Q: The target is a response regulator from Alphaproteobacteria, possibly one domain of it: MLRVICGHVQEDFRVPDDILISVIDDDESLCLAMVGLIRSFGYRASGHGSAEAFLRSGEMARARCIVTDIHMAGLNGLELKQLLDEQECHVPVIMMTARTEEALLMRARESGALCLLQKPFPADALIGWIDKALAT

The starting binder is an antibody Fv: VH: QVQLQQPGAELVKPGASVKLSCKASGYTFTKRYIHWVKQRPGRGLEWIGRIDPKKGSTAYNEKFKSKATLTVDKPSSTAYMALSSLTSADSAVYYCARLAQPGLLVLGYWGQGTTLTVSS VL: QAVVTQESALTTSPGETVTLTCRSSTGAITDGNLVNWVQEKPDHLFTGLIGGFGKRLPGVPARFSGSLIGDKAALTITGGQTEDEAIYFCALRYNGHRVFGGGTKLTVL

The two are predicted to dock like this:
């Protein structure tokens, strides 16, 4: 049955409102942890190990919010944001970084990202920004 | 069904200016960027720039920044490229184009091009 | 600024496989360059063929494929047909700009 558990959907009668959050981080364990966290708040979520994997997936056409690490091999998170703009994709982008240098903060602000989260961050900070992204 | 309509030819004198038009139909004009491309024989294609018809914001190839000015008229669904201080190097075919769809970064819909001849 | 180079002309015959290449002056072409391909037929008729990551646009025949081979990008036409006679341009993304190659004139005899 297409409904979870043969038409008797326990906590998930359908994926609520089909909201997809795409998560991009080359740290596989952190990526899976964030996907699990986002799912625990009732959203759909998918993880990608690189910006290129995300782009190849076609999810930019479906995602309602993108959560990406900045420092990745290949296309980094800032380059990804610029590429999304070039492709006329206006999905809100939340960026993550372990670094706090002022030049990085300024580049993230200039990119038009919704916000920049410093790792480590509390779960409610991430979810709060996702909720804000979905409200716009 | 998506169409970008351009005049076939323009003849102008050196030193003059010209405003080339691109009328869009078959989609919501403000939802897609319009790109402009120059073609000279034997020199391939050169990307000039693009405009967001919704916001009016532009991006230019640095080579054309002092030569070209991109504008739109929303009511008529028409994009314009003004070229200034024309020289024989500006003689070319000029196209407007847009992405086939977001996410594929390929110009999938093109106008027929305007052949600009700059001649004394 | 980057220069993108293509063969100026190639000749093939119906049913043959032909590969057009695209090379960057800045080094090896990567996934981040999002190589794409457009076709120009006579009288300035441009259409898109291949988007980033080798994605074929709807309606483009399956005989067209895009790939990265070594340091270059390639457009392969498997079993070419007479209507494939055209000029083919690759385009590369460089930091918000796009740069076209010089185009390859493909003749099908």
């Amino acid at each position: 049955m297409l409904r979870v558990i043969c038409g008797h959907v326990q906590e998930d009668f359908r994926v609520p409102d089909d909201i997809l959050i795409s998560v991009i981080d080359d740290d596989e364990s952190l990526c899976l942890a964030m996907v699990g966290l986002i799912r625990s708040f009732g959203y759909r979520a998918s993880g990608h190990g690189s910006a290129e994997a995300f782009l190849r997936s076609g999810e930019m056409a479906r995602a309602r919010c993108i959560v990406t690490d900045i420092h990745m091999a290949g296309l980094n998170g800032l380059e990804l944001k610029q590429l999304l703009d070039e492709q006329e994709c206006h999905v809100p982008v939340i960026m993550m970084t372990a670094r706090t240098e002022e030049a990085l903060l300024m580049r993230a602000r200039e990119s038009g990202a919704l916000c920049l989260l410093q790792k480590p961050f509390p779960a409610d900070a991430l979810i709060g920004w996702i909720d804000k992204a979905l409200a716009t | 069904q998506v169409q970008l309509q351009q005049p076939g030819a323009e003849l102008v004198k050196p030193g003059a200016s010209v405003k080339l038009s691109c009328k869009a139909s078959g989609y919501t004009f403000t939802k897609r960027y319009i790109h402009w491309v120059k073609q000279r024989p034997g020199r391939g294609l050169e990307w000039i720039g693009r405009i967001d018809p919704k916001k009016g914001s532009t991006a230019y190839n640095e080579k054309f920044k002092s030569k070209a000015t991109l504008t739109v008229d929303k009511p008529s669904s028409t994009a314009y490229m003004a070229l200034s201080s024309l020289t024989s190097a500006d003689s070319a075919v000029y196209y407007c184009a847009r992405l086939a769809q977001p996410g594929l970064l390929v110009l999938g819909y093109w106008g027929q091009g305007t052949t600009l001849t700059v001649s004394s | 600024q980057a220069v993108v180079t293509q063969e100026s002309a190639l000749t093939t015959s119906p049913g043959e496989t032909v590969t057009l290449t695209c090379r960057s002056s800045t080094g090896a072409i990567t996934d981040g360059n999002l190589v794409n391909w457009v076709q120009e037929k006579p009288d300035h008729l441009f259409t898109g063929l291949i988007g980033g990551f080798g994605k074929r646009l709807p309606g483009v025949p399956a005989r067209f494929s895009g790939s990265l081979i070594g340091d270059k990008a390639a457009l392969t036409i498997t079993g070419g047909q007479t209507e494939d006679e055209a000029i083919y341009f690759c385009a590369l993304r460089y930091n918000g700009h796009r740069v076209f190659g010089g185009g390859t004139k493909l003749t099908v005899l």

Where do they meet?

A: Every structure and effect here comes from a computer model's view of the interface, not from measurement. Numbering is sequential along each chain; H: and L: mark the binder's heavy and light chains, and unprefixed residues are the target's. The site is largely helical, with Glu52, Leu55, Arg56 and Met60 in one stretch and Leu83, Glu86 and Gln87 in another, followed by Glu88 in a loop.

Q: If L:Asp31→Ser goes into CDR-L1, is the complex more or less stable?

A: Less stable, by prediction. The aspartate forms a salt bridge with Arg56, whereas serine only grazes Glu52. Losing that charge pair is the likely cost, and the starting design remains the incumbent.

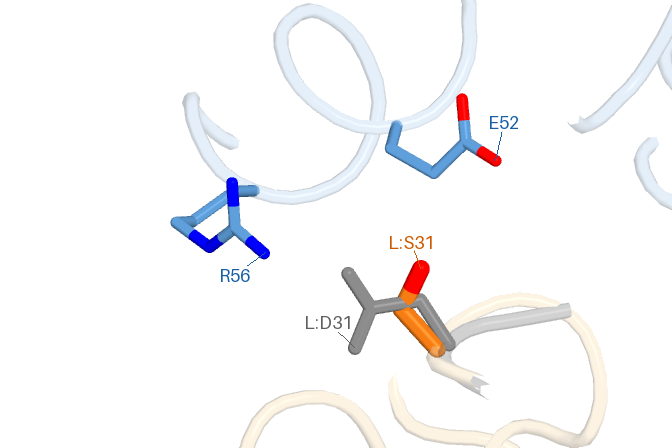
L:Asp31→Ser with Glu52 and Arg56, showing the old side chain in gray, the new in orange and target residues in blue. In every panel, a dashed line is a polar contact in that particular model; some don't hold up in repeat predictions, and the text doesn't count them.

Q: Is the L:Leu34→Phe variant a stronger binder than the incumbent, or a weaker one?

A: Neither; its predicted binding is about equivalent. Both side chains rest against Leu83 from CDR-L1, so the ring apparently adds little. Leucine stays.

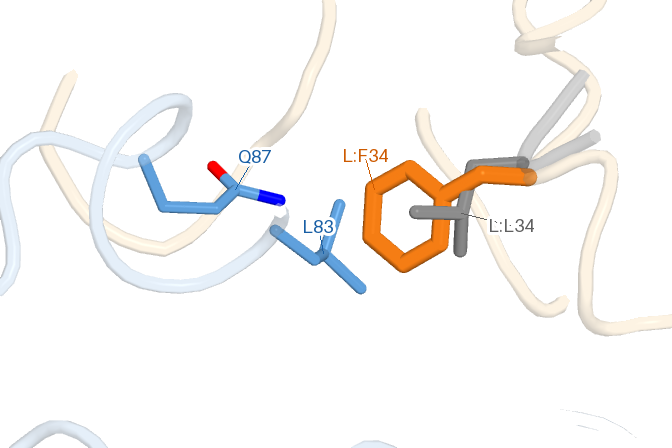
L:Leu34→Phe beside Leu83 and Gln87.

Q: Does H:Tyr33→Lys/L:Arg93→Lys make the binder weaker?

A: Yes, far weaker in the model, and the pair is dropped. In the incumbent, H:Tyr33 in CDR-H1 lies against Glu88 with a backbone hydrogen bond, while L:Arg93 in CDR-L3 contacts Leu83 and salt-bridges Glu86. The variant cannot be placed reliably, so its contacts offer no explanation.

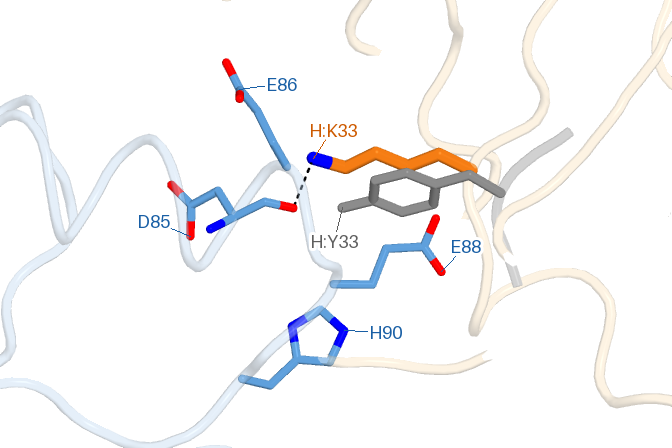
H:Tyr33→Lys with Asp85, Glu86, Glu88 and His90.

Q: Can you tell me how binding shifts, if at all, with H:Tyr33→Ser?

A: Predicted binding hardly shifts, although the pose does. Serine has no lasting contact, H:Leu99 leaves Gln87 and Glu88, and L:Asp31 loses its salt bridge. Meanwhile H:Arg50 hydrogen-bonds to the Glu86 backbone, and H:Asp52 meets Glu88 despite their like charges. The rearrangement may offset the losses, but tyrosine stays.

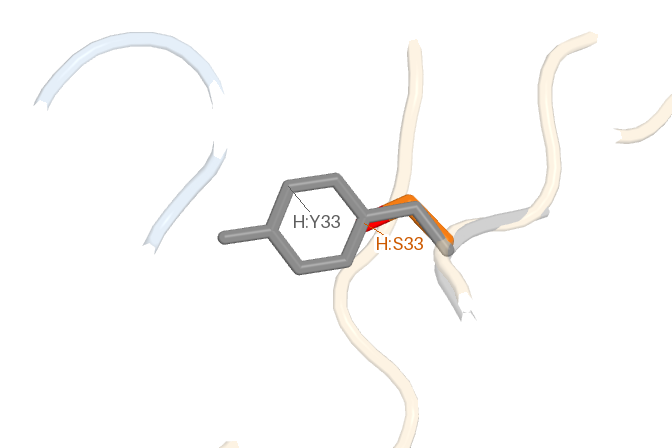
H:Tyr33→Ser, with the old binder laid onto the new pose and no target residue close enough to draw.

Q: Would H:Gly103→Tyr in CDR-H3 make the complex more or less stable?

A: About equally stable, as modelled. Glycine only brushes Met60 and Gln87; tyrosine packs against Met60, Ala61 and Cys89, and its backbone hydrogen-bonds to that of Gln87. The contacts don't explain why this brings no gain. Glycine is retained.

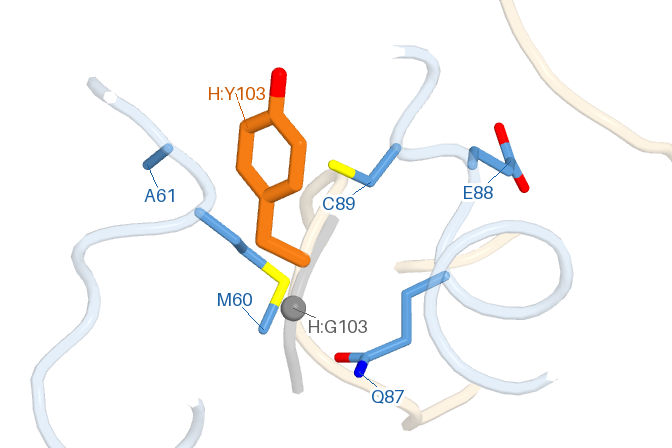
H:Gly103→Tyr among Met60, Ala61, Gln87 and Cys89.

Q: Which better describes H:Lys31→Gln/H:Leu104→Glu, stronger or weaker?

A: Stronger, by prediction, and it becomes the incumbent. In CDR-H1, H:Gln31 skims Glu88 just as lysine does. In CDR-H3, H:Glu104 only grazes Gln87, where leucine has a backbone hydrogen bond. Elsewhere L:Leu34 gains Leu55, while Glu86 loses its packing with L:Arg93 and its hydrogen bond with L:Gly96. These contacts don't clearly explain the gain, and neither substitution can be credited alone.

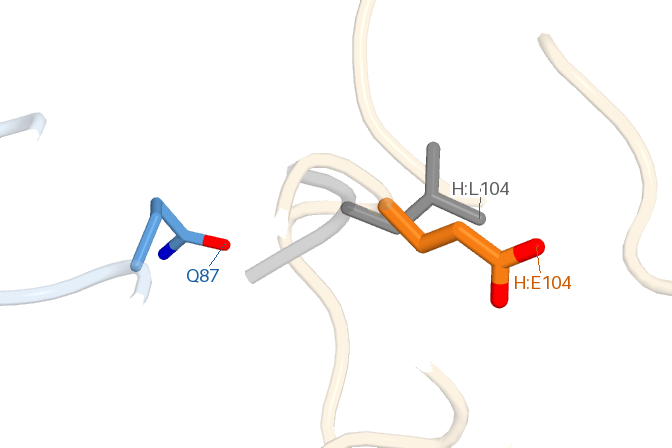
H:Leu104→Glu near Gln87.

Q: Does L:Arg93→Gly weaken binding?

A: Yes, computed binding is weaker, so the incumbent stands. Arginine covers Leu83 and pairs with Glu86; glycine holds no steady contact, and L:Leu34 also loses Leu55. This spot probably needs a substantial side chain.

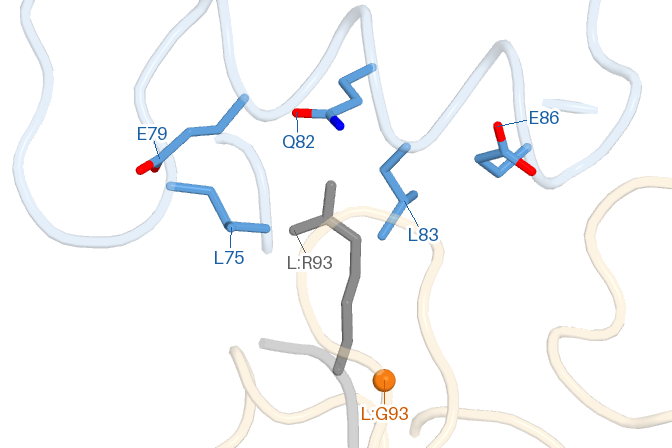
L:Arg93→Gly with Leu75, Gln82, Leu83 and Glu86.

Q: How does binding shift, if at all, with H:Leu99→Arg/L:Arg93→Phe?

A: Downward, in the prediction, so the pair is set aside. In CDR-H3, H:Arg99 keeps leucine's packing against Gln87 and Glu88, adding a hydrogen bond to the Gln87 backbone and a salt bridge with Glu88. However, H:Arg32 loses its own bridge to Glu88, so the arginines may compete. L:Phe93 lies against Leu75 and Leu83, while H:Arg50 takes over the Glu86 salt bridge. This variant can't separate the two effects.

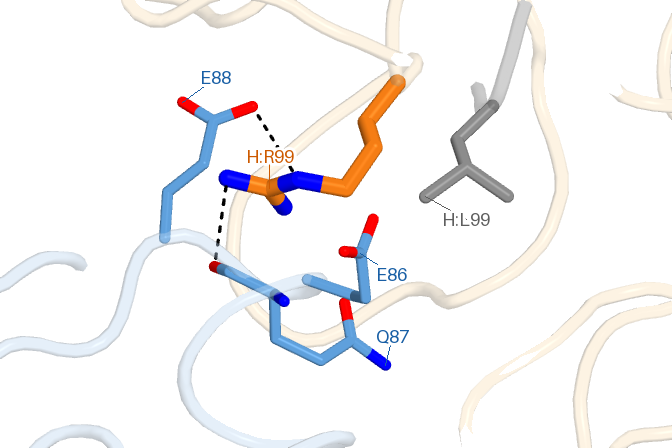
H:Leu99→Arg beside Glu86, Gln87 and Glu88.

Q: With H:Arg32→Met in CDR-H1, is the complex more or less stable?

A: It is expected to be less stable. Arginine lies along Glu88 and pairs with its charge, while neutral methionine scarcely reaches it. Contacts gained between CDR-L3 and Glu86 apparently don't compensate, and arginine stays.

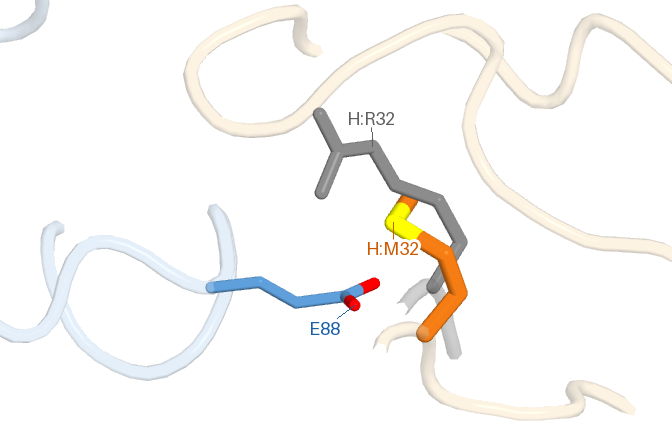
H:Arg32→Met near Glu88.

Q: Is H:Leu105→Phe in CDR-H3 a stronger binder or a weaker one?

A: A stronger one in the model, and the new incumbent. Phenylalanine preserves leucine's contacts with Leu83 and Gln87, including the backbone hydrogen bond to Gln87, and also reaches Leu55 and Met60. L:Leu34 gives up Leu55, and L:Arg93 regains packing against Glu86. The larger ring plausibly fills the hydrophobic patch better.

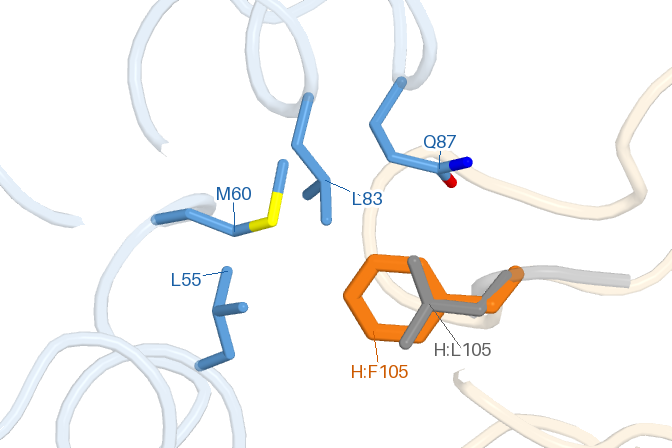
H:Leu105→Phe among Leu55, Met60, Leu83 and Gln87.

Q: Does H:Pro102→Met/L:Phe53→Ile make a weaker binder?

A: Yes, much weaker by prediction, and neither is kept. In CDR-H3, proline just brushes Gln87, whereas methionine contacts Ala61, Glu88 and Cys89. In CDR-L2, isoleucine keeps phenylalanine's contact with Arg56 but loses Leu55. Uncovering Leu55, removing proline's rigidity, or both could be responsible.

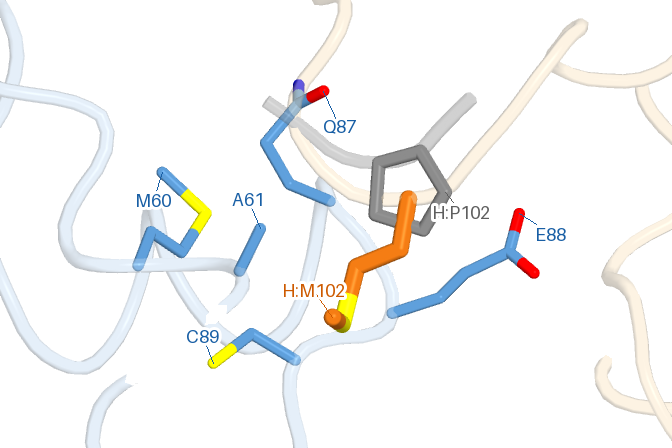
H:Pro102→Met with Ala61, Gln87, Glu88 and Cys89.

Q: Which way does binding move, if at all, with L:Arg93→Phe alone?

A: Predicted binding moves upward, making this the incumbent. The ring packs against Leu83 and Glu86 as arginine does, without the salt bridge. Some contacts elsewhere also go: H:Tyr33 with Asp85, H:Phe105 with Met60, and L:Leu34 with Leu83. Taken with the glycine variant, this suggests that packing matters more here than charge. It also casts suspicion on H:Leu99→Arg in the earlier pair, though the background differs.

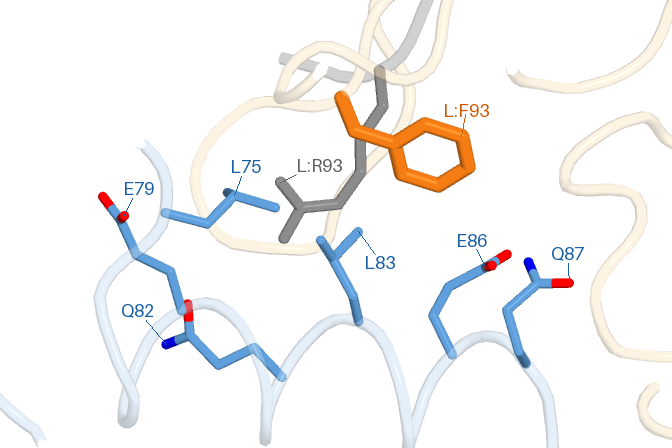
L:Arg93→Phe with Leu75, Gln82, Leu83 and Glu86.

Q: If L:Gly32→Leu goes into CDR-L1, is the complex more or less stable?

A: Far less stable, as computed, so glycine stays. Glycine lightly touches Glu52 and Leu75; leucine presses against Glu52 and Gly74. Although H:Tyr33 and L:Leu34 gain contacts, L:Asp31 loses Glu52, H:Phe105 loses Leu55, and H:Gly103 loses its hydrogen bond to Gln87. The added bulk may nudge the binder out of place.

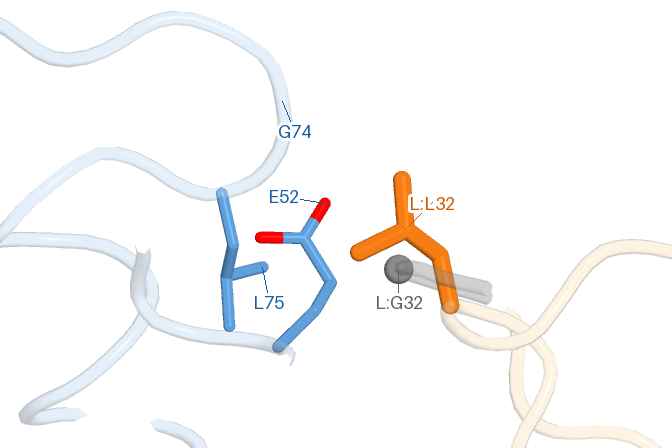
L:Gly32→Leu beside Glu52, Gly74 and Leu75.

Q: Is H:Arg32→Ser/L:Gly96→Pro stronger or weaker than the incumbent?

A: Weaker, by prediction, and it is not carried forward. In CDR-L3, proline turns glycine's glancing contacts with Gln82 and Glu86 into packing, but serine forfeits the Glu88 salt bridge, and H:Gly103 loses its bond to Gln87. The lost bridge echoes H:Arg32→Met, though proline may contribute too.

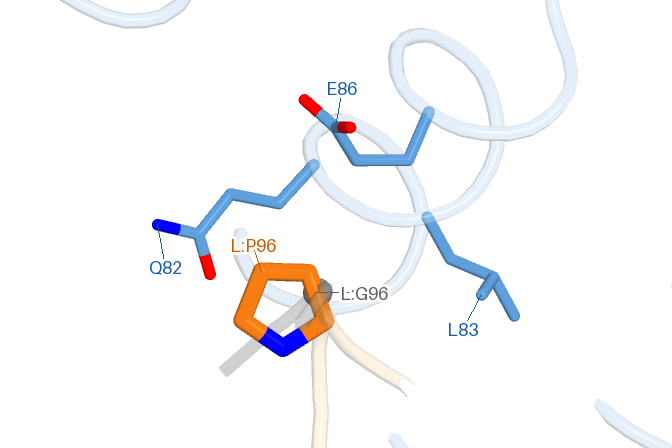
L:Gly96→Pro with Gln82, Leu83 and Glu86.

Q: Does H:His35→Val/H:Leu99→Gln weaken the binder?

A: Yes, modelled binding is weaker, and the incumbent holds. In CDR-H1, valine loses histidine's faint contact with Glu86. Glutamine keeps Gln87 and hydrogen-bonds to the Glu86 backbone, but lacks leucine's packing against Glu88. Either substitution could carry the cost.

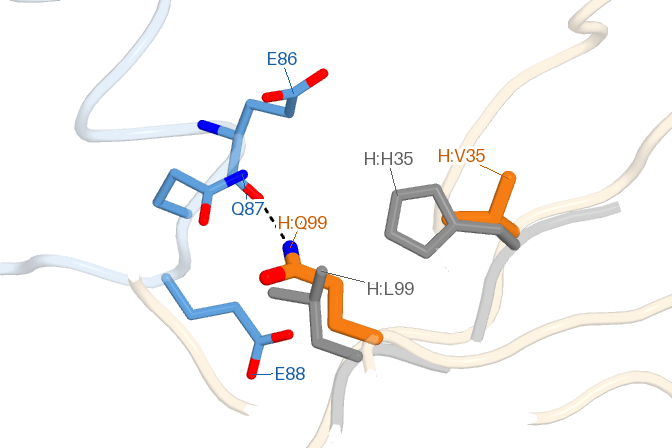
H:His35→Val/H:Leu99→Gln near Glu86, Gln87 and Glu88.

Q: Which design is best overall?

A: The one carrying H:Lys31→Gln/H:Leu104→Glu/H:Leu105→Phe/L:Arg93→Phe. Its predicted binding is far better than the starting design's, and its interface is confidently modelled. Its sequence is: VH: QVQLQQPGAELVKPGASVKLSCKASGYTFTQRYIHWVKQRPGRGLEWIGRIDPKKGSTAYNEKFKSKATLTVDKPSSTAYMALSSLTSADSAVYYCARLAQPGEFVLGYWGQGTTLTVSS VL: QAVVTQESALTTSPGETVTLTCRSSTGAITDGNLVNWVQEKPDHLFTGLIGGFGKRLPGVPARFSGSLIGDKAALTITGGQTEDEAIYFCALFYNGHRVFGGGTKLTVL

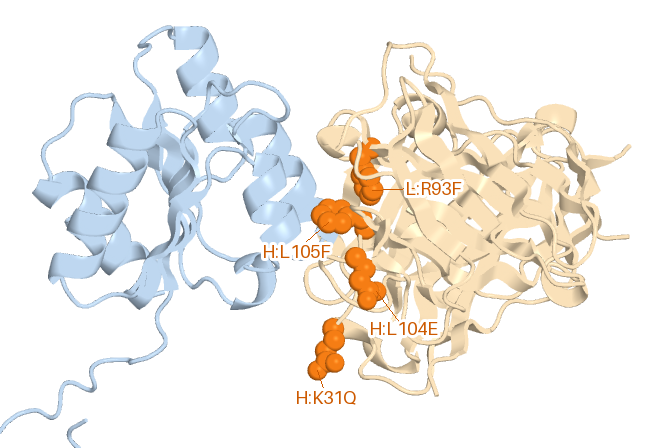
The final complex, with the target pale blue, the binder pale orange and side chains that differ from the start as orange spheres.

Q: What does this target want from a binder?

A: The predictions favor aromatic rings over its leucines: H:Phe105 on Leu55 and Gln87, L:Phe93 on Leu83 and Glu86, and probably L:Phe53 on Leu55 and Arg56. Around these they favor complementary charges, with H:Arg32 facing Glu88 and L:Asp31 facing Arg56. The final model also pairs L:Arg98 with Glu86, sets H:Tyr33 and H:Leu99 against Glu88, and holds Gln87 through backbone hydrogen bonds from H:Gly103 and H:Phe105.

They argue against bulk at L:Gly32, removing the side chain at L:Phe93, and neutralizing H:Arg32 or L:Asp31. Polar replacements for H:Leu99 also look unpromising, though they appear only in pairs. Extra contacts alone, as with H:Gly103→Tyr, don't ensure stronger predicted binding.